Interviewer: The target is protein NrdI from Rhizobium etli: MGLIVYYSSRSENTHRFVARLGLRAARIPASGADAFHIREPFVLVVPTYSSGDGKGAVPKQVIRCLNDAENRKHIRGVIAAGNSNFGETYGLAGDVISRKCQVPYLYRFELMGTEEDVANVKHGMERFWTREQL

The starting nanobody, numbered sequentially along its chain like the target, is: EVQLVESGGGVVQPGGSLRLSCAASGFTFSIWHMYWYRQAAGIERELIASINSDGGTKYVDSVKGRFTISRDNSENTMYLQMNSLRAEDTGLYYCARNIYLFQPHPGKYLYWGQGTLVTVSS

Predicted structure:
Amino acid sequence: MGLIVYYSSRSENTHRFVARLGLRAARIPASGADAFHIREPFVLVVPTYSSGDGKGAVPKQVIRCLNDAENRKHIRGVIAAGNSNFGETYGLAGDVISRKCQVPYLYRFELMGTEEDVANVKHGMERFWTREQL
Amino acid sequence: EVQLVESGGGVVQPGGSLRLSCAASGFTFSIWHMYWYRQAAGIERELIASINSDGGTKYVDSVKGRFTISRDNSENTMYLQMNSLRAEDTGLYYCARNIYLFQPHPGKYLYWGQGTLVTVSS
């Protein structure tokens, strides 16, 4: 099975979602002092920052991680968490990463996600990794 | 940019056949589920057929046995073969794809083509 790489803010909403998936996962450190190396294919789960100007939607910890080309070459897709109270920028981090890294935007969910969101992502990840191995 | 361009519509007599095409670009076509919708005047768009990335197909009852959805991943193209056409098949036919890859069914968030018009009349 593939790897989930994720970042989660102090709210822990993204962490709670990832924990409910029950898949192998690695958390991006909040501090830039810690080295973080990814050497296998992964799907990124990322919260969306900022309420609407479009700038700063991707957490800087994620940007730092993906600016390392040895990490970036392993990304295979992105899942974004958001808050629909942000309106049009709900899940914008997923759009930004999908475009810049040339990977599919796999799923968007609010806050820590519903049980349906968890089920959809678990099923999607199973099928997605089967295709990646082929 | 995700682009879906339908073609193959036209005027045909009842009982006739048409083959629609949806040329896709701007994404890795082979991993996406694809859909055909149609819209008659004054009615909401309705899903009529789907094809999974692995080739599995589904149809609504009104077109089963008459329509065949297919795909050619090497050509980035989806097809709809429509046989035994009826007047009620008249409408604008749309190719569609989910915005998010993991949606198990066509959701409310879709990319749409421009549509191709099918008219079935004597």

Designer: Every structure and binding outcome here comes from computed models of the complex, and none is measured.

Interviewer: Does Leu101Ile, in the binder's CDR3 loop, strengthen or weaken the complex?

Designer: It is predicted to weaken it greatly. In the starting design, our reference, Leu101 rests against the target's Pro104, Leu106 and Phe128, and its backbone hydrogen-bonds to the backbones of target Tyr105 and Leu106. With isoleucine, no reliable binding pose emerges. Both residues are hydrophobic and the same size, so the likely problem is shape: isoleucine branches closer to the backbone.

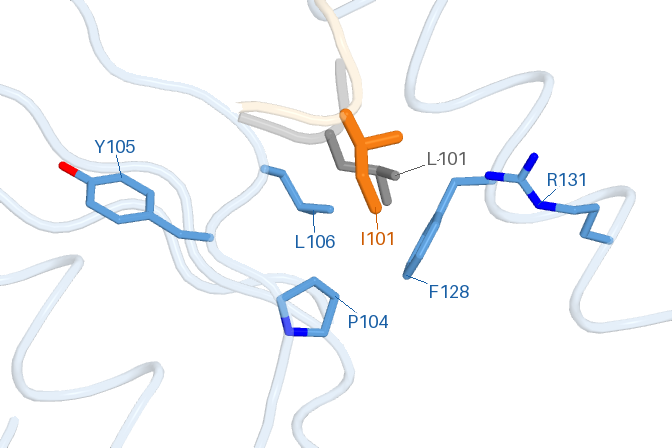
Leu101Ile, with the old side chain in gray, the new one in orange, and target residues including Pro104, Leu106 and Phe128 in blue. The close-ups each come from a single predicted structure, whose polar contacts are dashed; the text follows the consensus of the predictions, so the two can differ.

Interviewer: Does Tyr100Ser, next door, make the binder stickier?

Designer: No, it is modelled as far less sticky. Tyr100 lies against the target's Tyr105, Tyr107 and Arg108, and hydrogen-bonds to that arginine. The serine variant cannot be placed with confidence. Serine keeps a hydroxyl, but presumably lacks the reach and broad packing surface that the ring supplies.

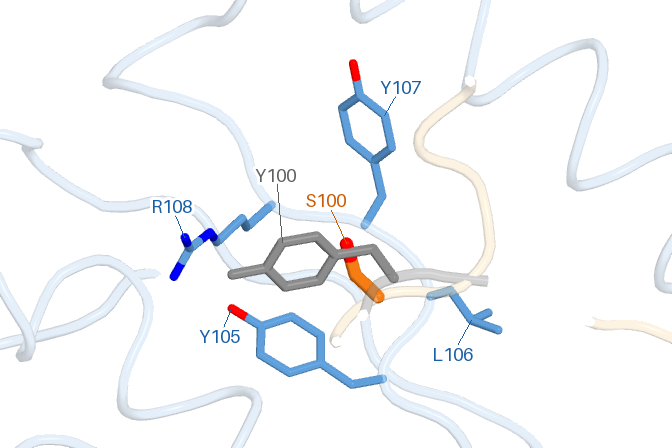
Tyr100Ser beside target Tyr105, Tyr107 and Arg108.

Interviewer: Does Pro104Glu, in the binder's CDR3, improve complementarity at the interface?

Designer: Yes, predicted binding improves, and this variant becomes the reference. The proline sits against target Asn120, whereas the glutamate just grazes target Arg127, both in a helical stretch. A negative charge near that arginine may help, as may freeing the loop from proline's rigid ring, but so faint a contact doesn't settle the cause.

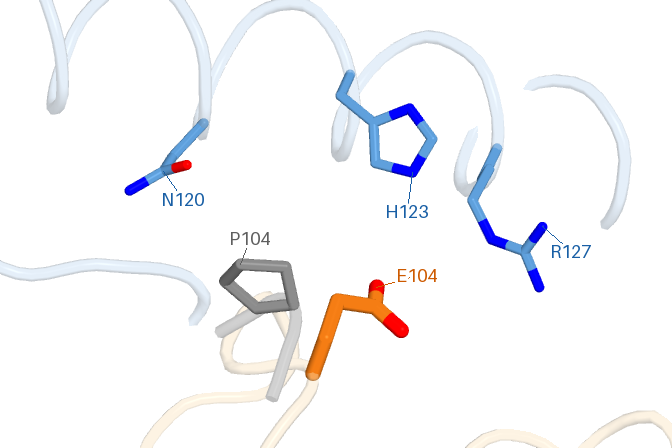
Binder Pro104Glu with target Asn120, His123 and Arg127.

Interviewer: Would a Leu101Phe variant outcompete that new reference?

Designer: No, it is expected to lose badly. Leu101 still touches target Pro104, Leu106 and Phe128, with a backbone hydrogen bond to Tyr105, while phenylalanine leaves the binder without a convincing pose. Hydrophobic character alone seems insufficient here, though there are no dependable new contacts to show why this ring fits poorly.

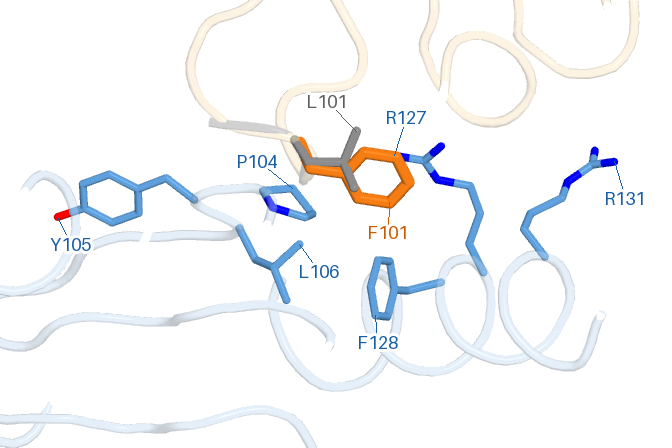
Leu101Phe among target Pro104, Tyr105, Leu106 and Phe128.

Interviewer: And Phe102Ile: good idea or bad idea for binding?

Designer: Bad idea; computed binding drops sharply. Phe102, also in CDR3, spans a largely hydrophobic patch of the target, from Leu106 and Tyr107 to the helical Val121, Gly124, Met125 and Phe128. Its backbone also hydrogen-bonds to that of Leu106. The isoleucine variant has no trustworthy pose, perhaps because a shorter, branched side chain cannot cover the same ground as a flat ring.

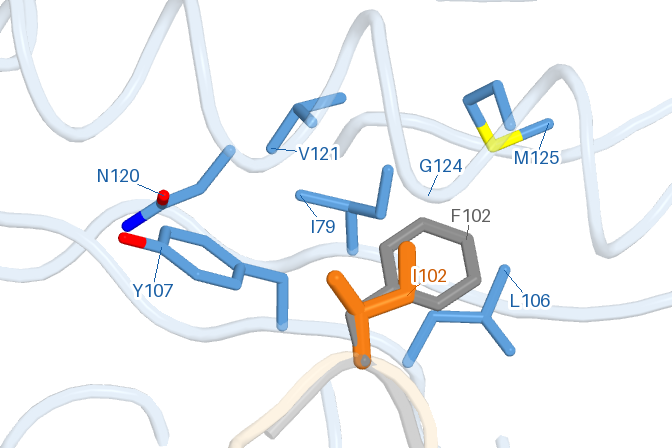
Phe102Ile with target Leu106, Tyr107, Val121, Gly124 and Met125.

Interviewer: Does Phe102Tyr strengthen the complex or weaken it?

Designer: It weakens it severely in the prediction. Phenylalanine's fit between target Leu106 and the helix gives way to an uncertain placement of the binder. Tyrosine adds only a hydroxyl, so I infer that the patch either has no room at the ring's tip or offers no partner for a buried polar group.

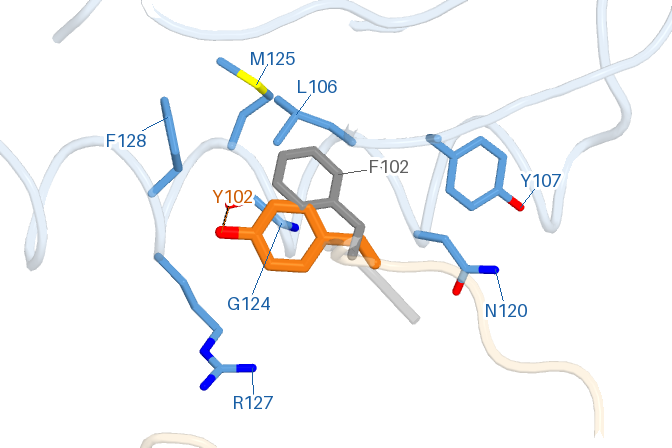
Phe102Tyr near target Leu106, Gly124, Met125 and Phe128.

Interviewer: Does Phe102Trp make the binder stickier to the target?

Designer: No, it is predicted to be less sticky, though the loss is smaller than with isoleucine or tyrosine. Tryptophan keeps phenylalanine's packing partners and the backbone bond to target Leu106, and also reaches Ile79 on a target strand. The larger ring may fit with some strain, and touching more of the target need not mean fitting it better.

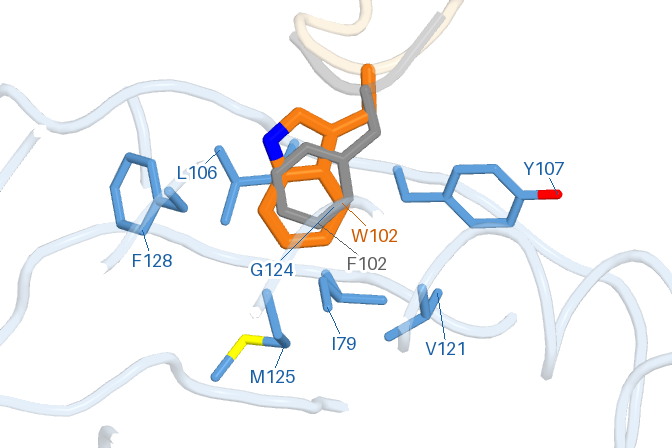
Phe102Trp among target Ile79, Leu106, Tyr107, Met125 and Phe128.

Interviewer: Over in CDR1, does Ile31Leu improve complementarity?

Designer: No, modelled binding is about unchanged, so the reference keeps Ile31. Either side chain leans on target Arg131. Elsewhere, binder Ser30 gains a backbone hydrogen bond to Arg131 and binder Tyr109 meets target Glu88, without a clear net benefit. This position appears to accept either of these aliphatic shapes.

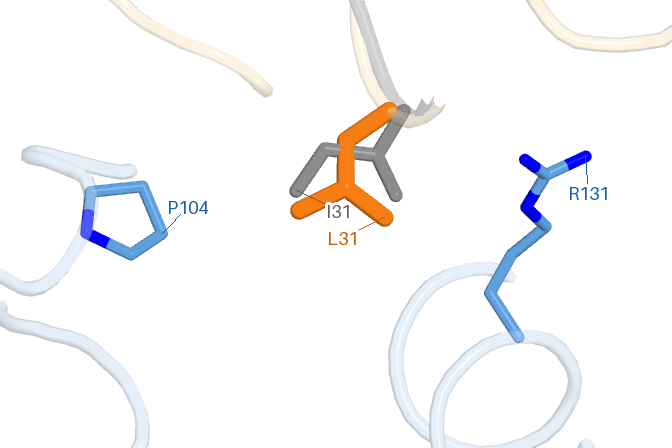
Ile31Leu with target Pro104 and Arg131.

Interviewer: Would the Glu104Asp variant outcompete the reference?

Designer: Plausibly not; the predictions look evenly matched, and Glu104 stays. Where glutamate only brushes target Arg127, the shorter aspartate forms a salt bridge with it. Pairing charges means giving up some of their contact with water, which may cancel the gain. Either acid seems to serve.

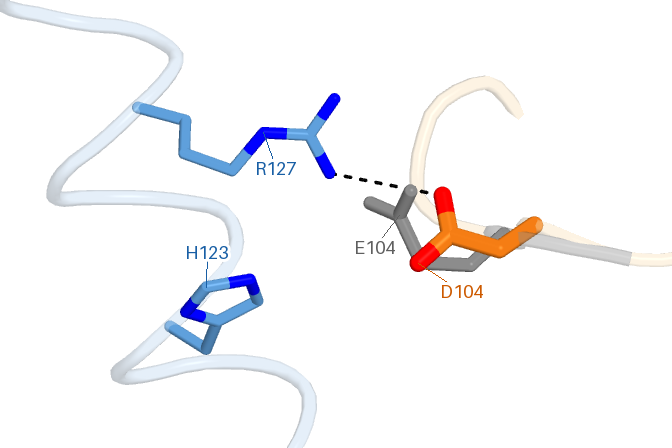
Glu104Asp beside target His123 and Arg127.

Interviewer: Is Trp32Met, in CDR1, a good or bad idea for binding?

Designer: A bad one, with a large predicted drop. Trp32 presses on the target's Pro104, but methionine makes no lasting target contact, and the binder shifts. Its Leu101 loses both the backbone bond to target Tyr105 and the contact with Phe128. Binder Ile31 gains a backbone hydrogen bond to target Arg127, binder Glu104 a hydrogen bond to target His123, and binder Lys108 a salt bridge to target Glu88. These apparently don't compensate, which suggests that the tryptophan helps seat CDR3.

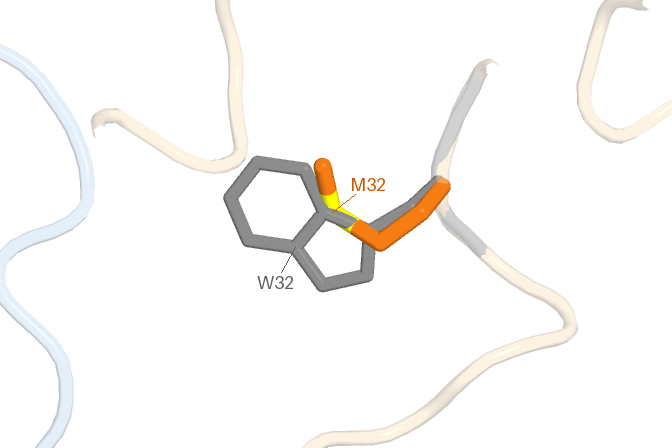
Trp32Met, with the old binder laid onto the new pose and no target residue close enough to draw.

Interviewer: Does Phe102Asp strengthen or weaken the complex?

Designer: It weakens the modelled complex greatly. Aspartate replaces the ring lying against target Leu106, Val121 and Met125 with a short, charged group, and no dependable pose results. It probably both leaves a gap and pays heavily for burying its charge.

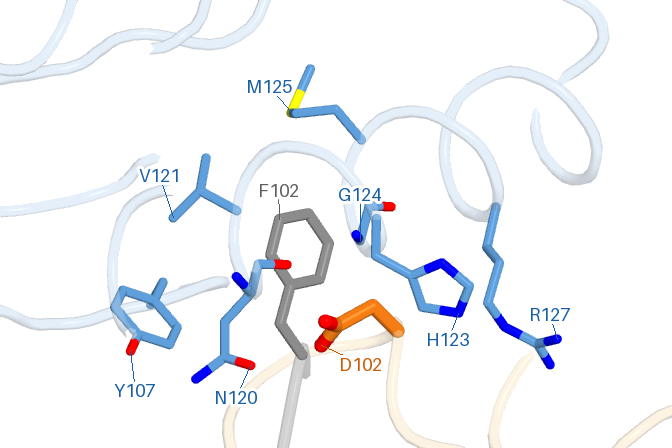
Phe102Asp with target Tyr107, Val121, Gly124 and Met125.

Interviewer: Does the opposite charge, Phe102Arg, make the binder stickier?

Designer: No, far less sticky by prediction, again with no settled pose. Arginine is long and has a flat end, but that end is charged and probably a poor substitute for phenylalanine against the target's nonpolar side chains. Neither charge appears to suit this patch.

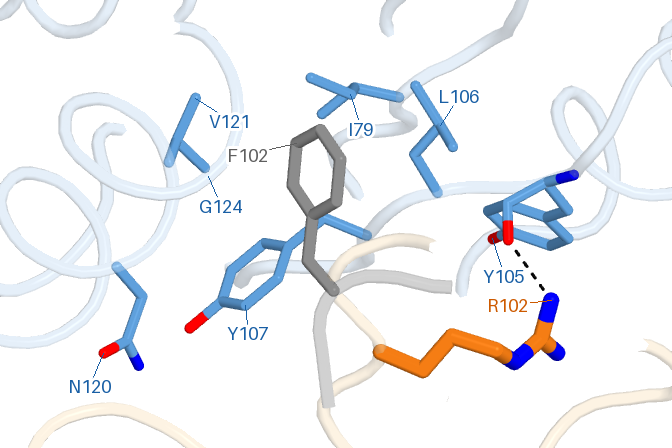
Phe102Arg with target Ile79, Leu106, Tyr107 and Val121.

Interviewer: Does Tyr100Pro improve complementarity with the target?

Designer: No, computed binding becomes much worse, and the binder's placement is uncertain. Like serine, proline removes the ring that meets target Tyr105, Tyr107 and Arg108, which may explain both results. It also restricts the backbone right beside the binder residues that pair with the target's backbone.

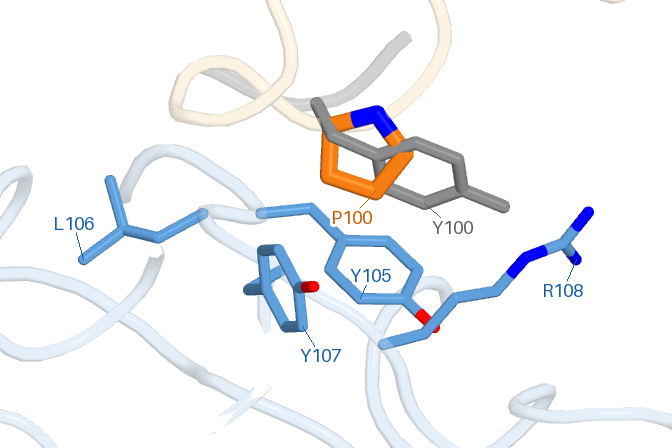
Tyr100Pro beside target Tyr105, Leu106, Tyr107 and Arg108.

Interviewer: Would the Leu101Trp variant outcompete the reference?

Designer: Yes, it is predicted to, and it becomes the reference, carrying Glu104 along. Tryptophan gives up leucine's contact with target Pro104, keeps Leu106 and Phe128, and reaches the helical Arg127 and Arg131. Its backbone bonds to target Leu106 as well as Tyr105. Nearby, binder Phe102 trades target Phe128 for Ile79 and gains a backbone hydrogen bond to Arg127, while binder Glu104 gains a hydrogen bond to target His123.

Interviewer: Why would tryptophan suit a position where phenylalanine doesn't?

Designer: Its broader, more electron-rich ring system generally pairs well with arginine, and may bridge the hydrophobic residues and the arginines in a way that phenylalanine and isoleucine cannot. That remains an inference, since neither of those gives a pose to compare.

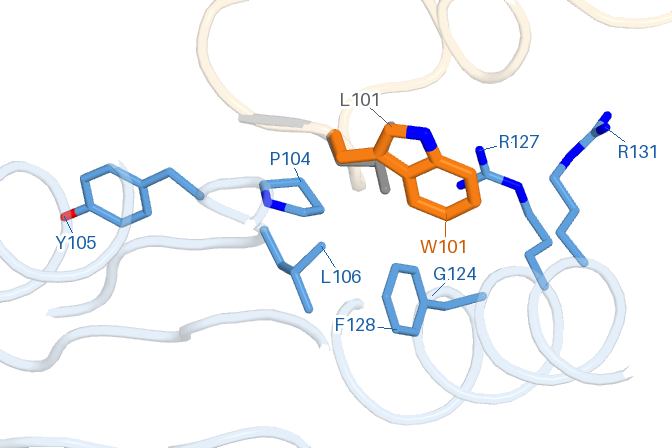
Leu101Trp among target Leu106, Arg127, Phe128 and Arg131.

Interviewer: What about Trp32Pro: good idea or bad?

Designer: Bad idea; expected binding falls steeply. Tryptophan's contact with target Pro104 disappears, and proline only skims Arg127. Binder Phe102 regains target Phe128 but loses Ile79 and the backbone bond to Arg127, and binder Glu104 no longer rests against that arginine. As with methionine, the effects spread into CDR3, consistent with the large CDR1 ring supporting that loop's position.

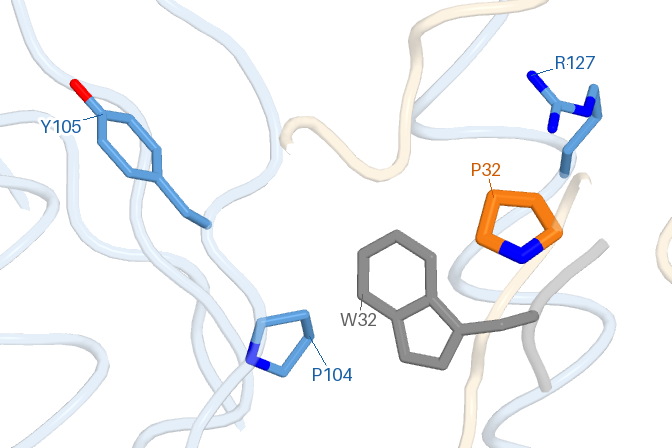
Trp32Pro with target Pro104, Tyr105 and Arg127.

Interviewer: Does Ile99Lys, in CDR3, strengthen or weaken the complex?

Designer: It strengthens it in the prediction, and the change is kept. Isoleucine hardly reaches target Tyr105. Lysine lies against that tyrosine and forms a salt bridge with Asp95 on a target helix. Its long, flexible chain probably supplies the packing while delivering a positive charge to the acid.

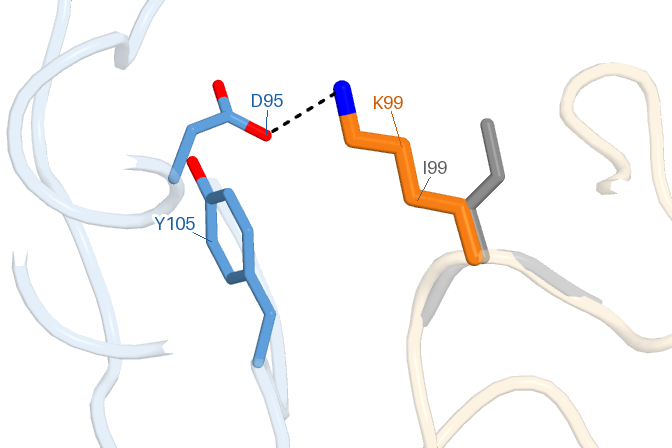
Ile99Lys with target Asp95 and Tyr105.

Interviewer: Which design comes out best overall?

Designer: The one combining Ile99Lys, Leu101Trp and Pro104Glu. It is predicted to bind far better than the start, with a confidently modelled interface. Its sequence is: EVQLVESGGGVVQPGGSLRLSCAASGFTFSIWHMYWYRQAAGIERELIASINSDGGTKYVDSVKGRFTISRDNSENTMYLQMNSLRAEDTGLYYCARNKYWFQEHPGKYLYWGQGTLVTVSS

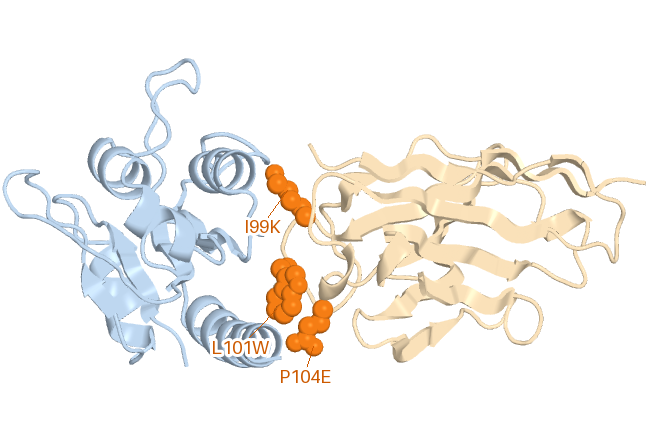
The whole final complex, with the target in pale blue, the binder in pale orange, and the side chains from Ile99Lys, Leu101Trp and Pro104Glu as orange spheres.

Interviewer: So what does this target want from a binder?

Designer: The predictions favor an aromatic run in CDR3 whose backbone pairs with target Tyr105 and Leu106. Binder Tyr100 covers target Tyr105, Tyr107 and Arg108. Binder Trp101 links target Leu106 and Phe128 with Arg127 and Arg131, and binder Phe102 fills the hydrophobic patch around target Ile79, Val121 and Met125. From CDR1, Trp32 rests on target Pro104 and seems to steady the arrangement, while position 31 takes isoleucine or leucine against target Arg131.

Around that core, they favor complementary charges: lysine at binder position 99 for target Asp95, and an acid at 104 near target Arg127. They disfavor removing the binder's rings at 32 or 100, putting isoleucine or phenylalanine at 101, and giving 102 a charge, a hydroxyl, a branched aliphatic chain or a larger ring. At these core positions, predicted binding appears to depend on exact shape, so even a chemically similar replacement can be costly.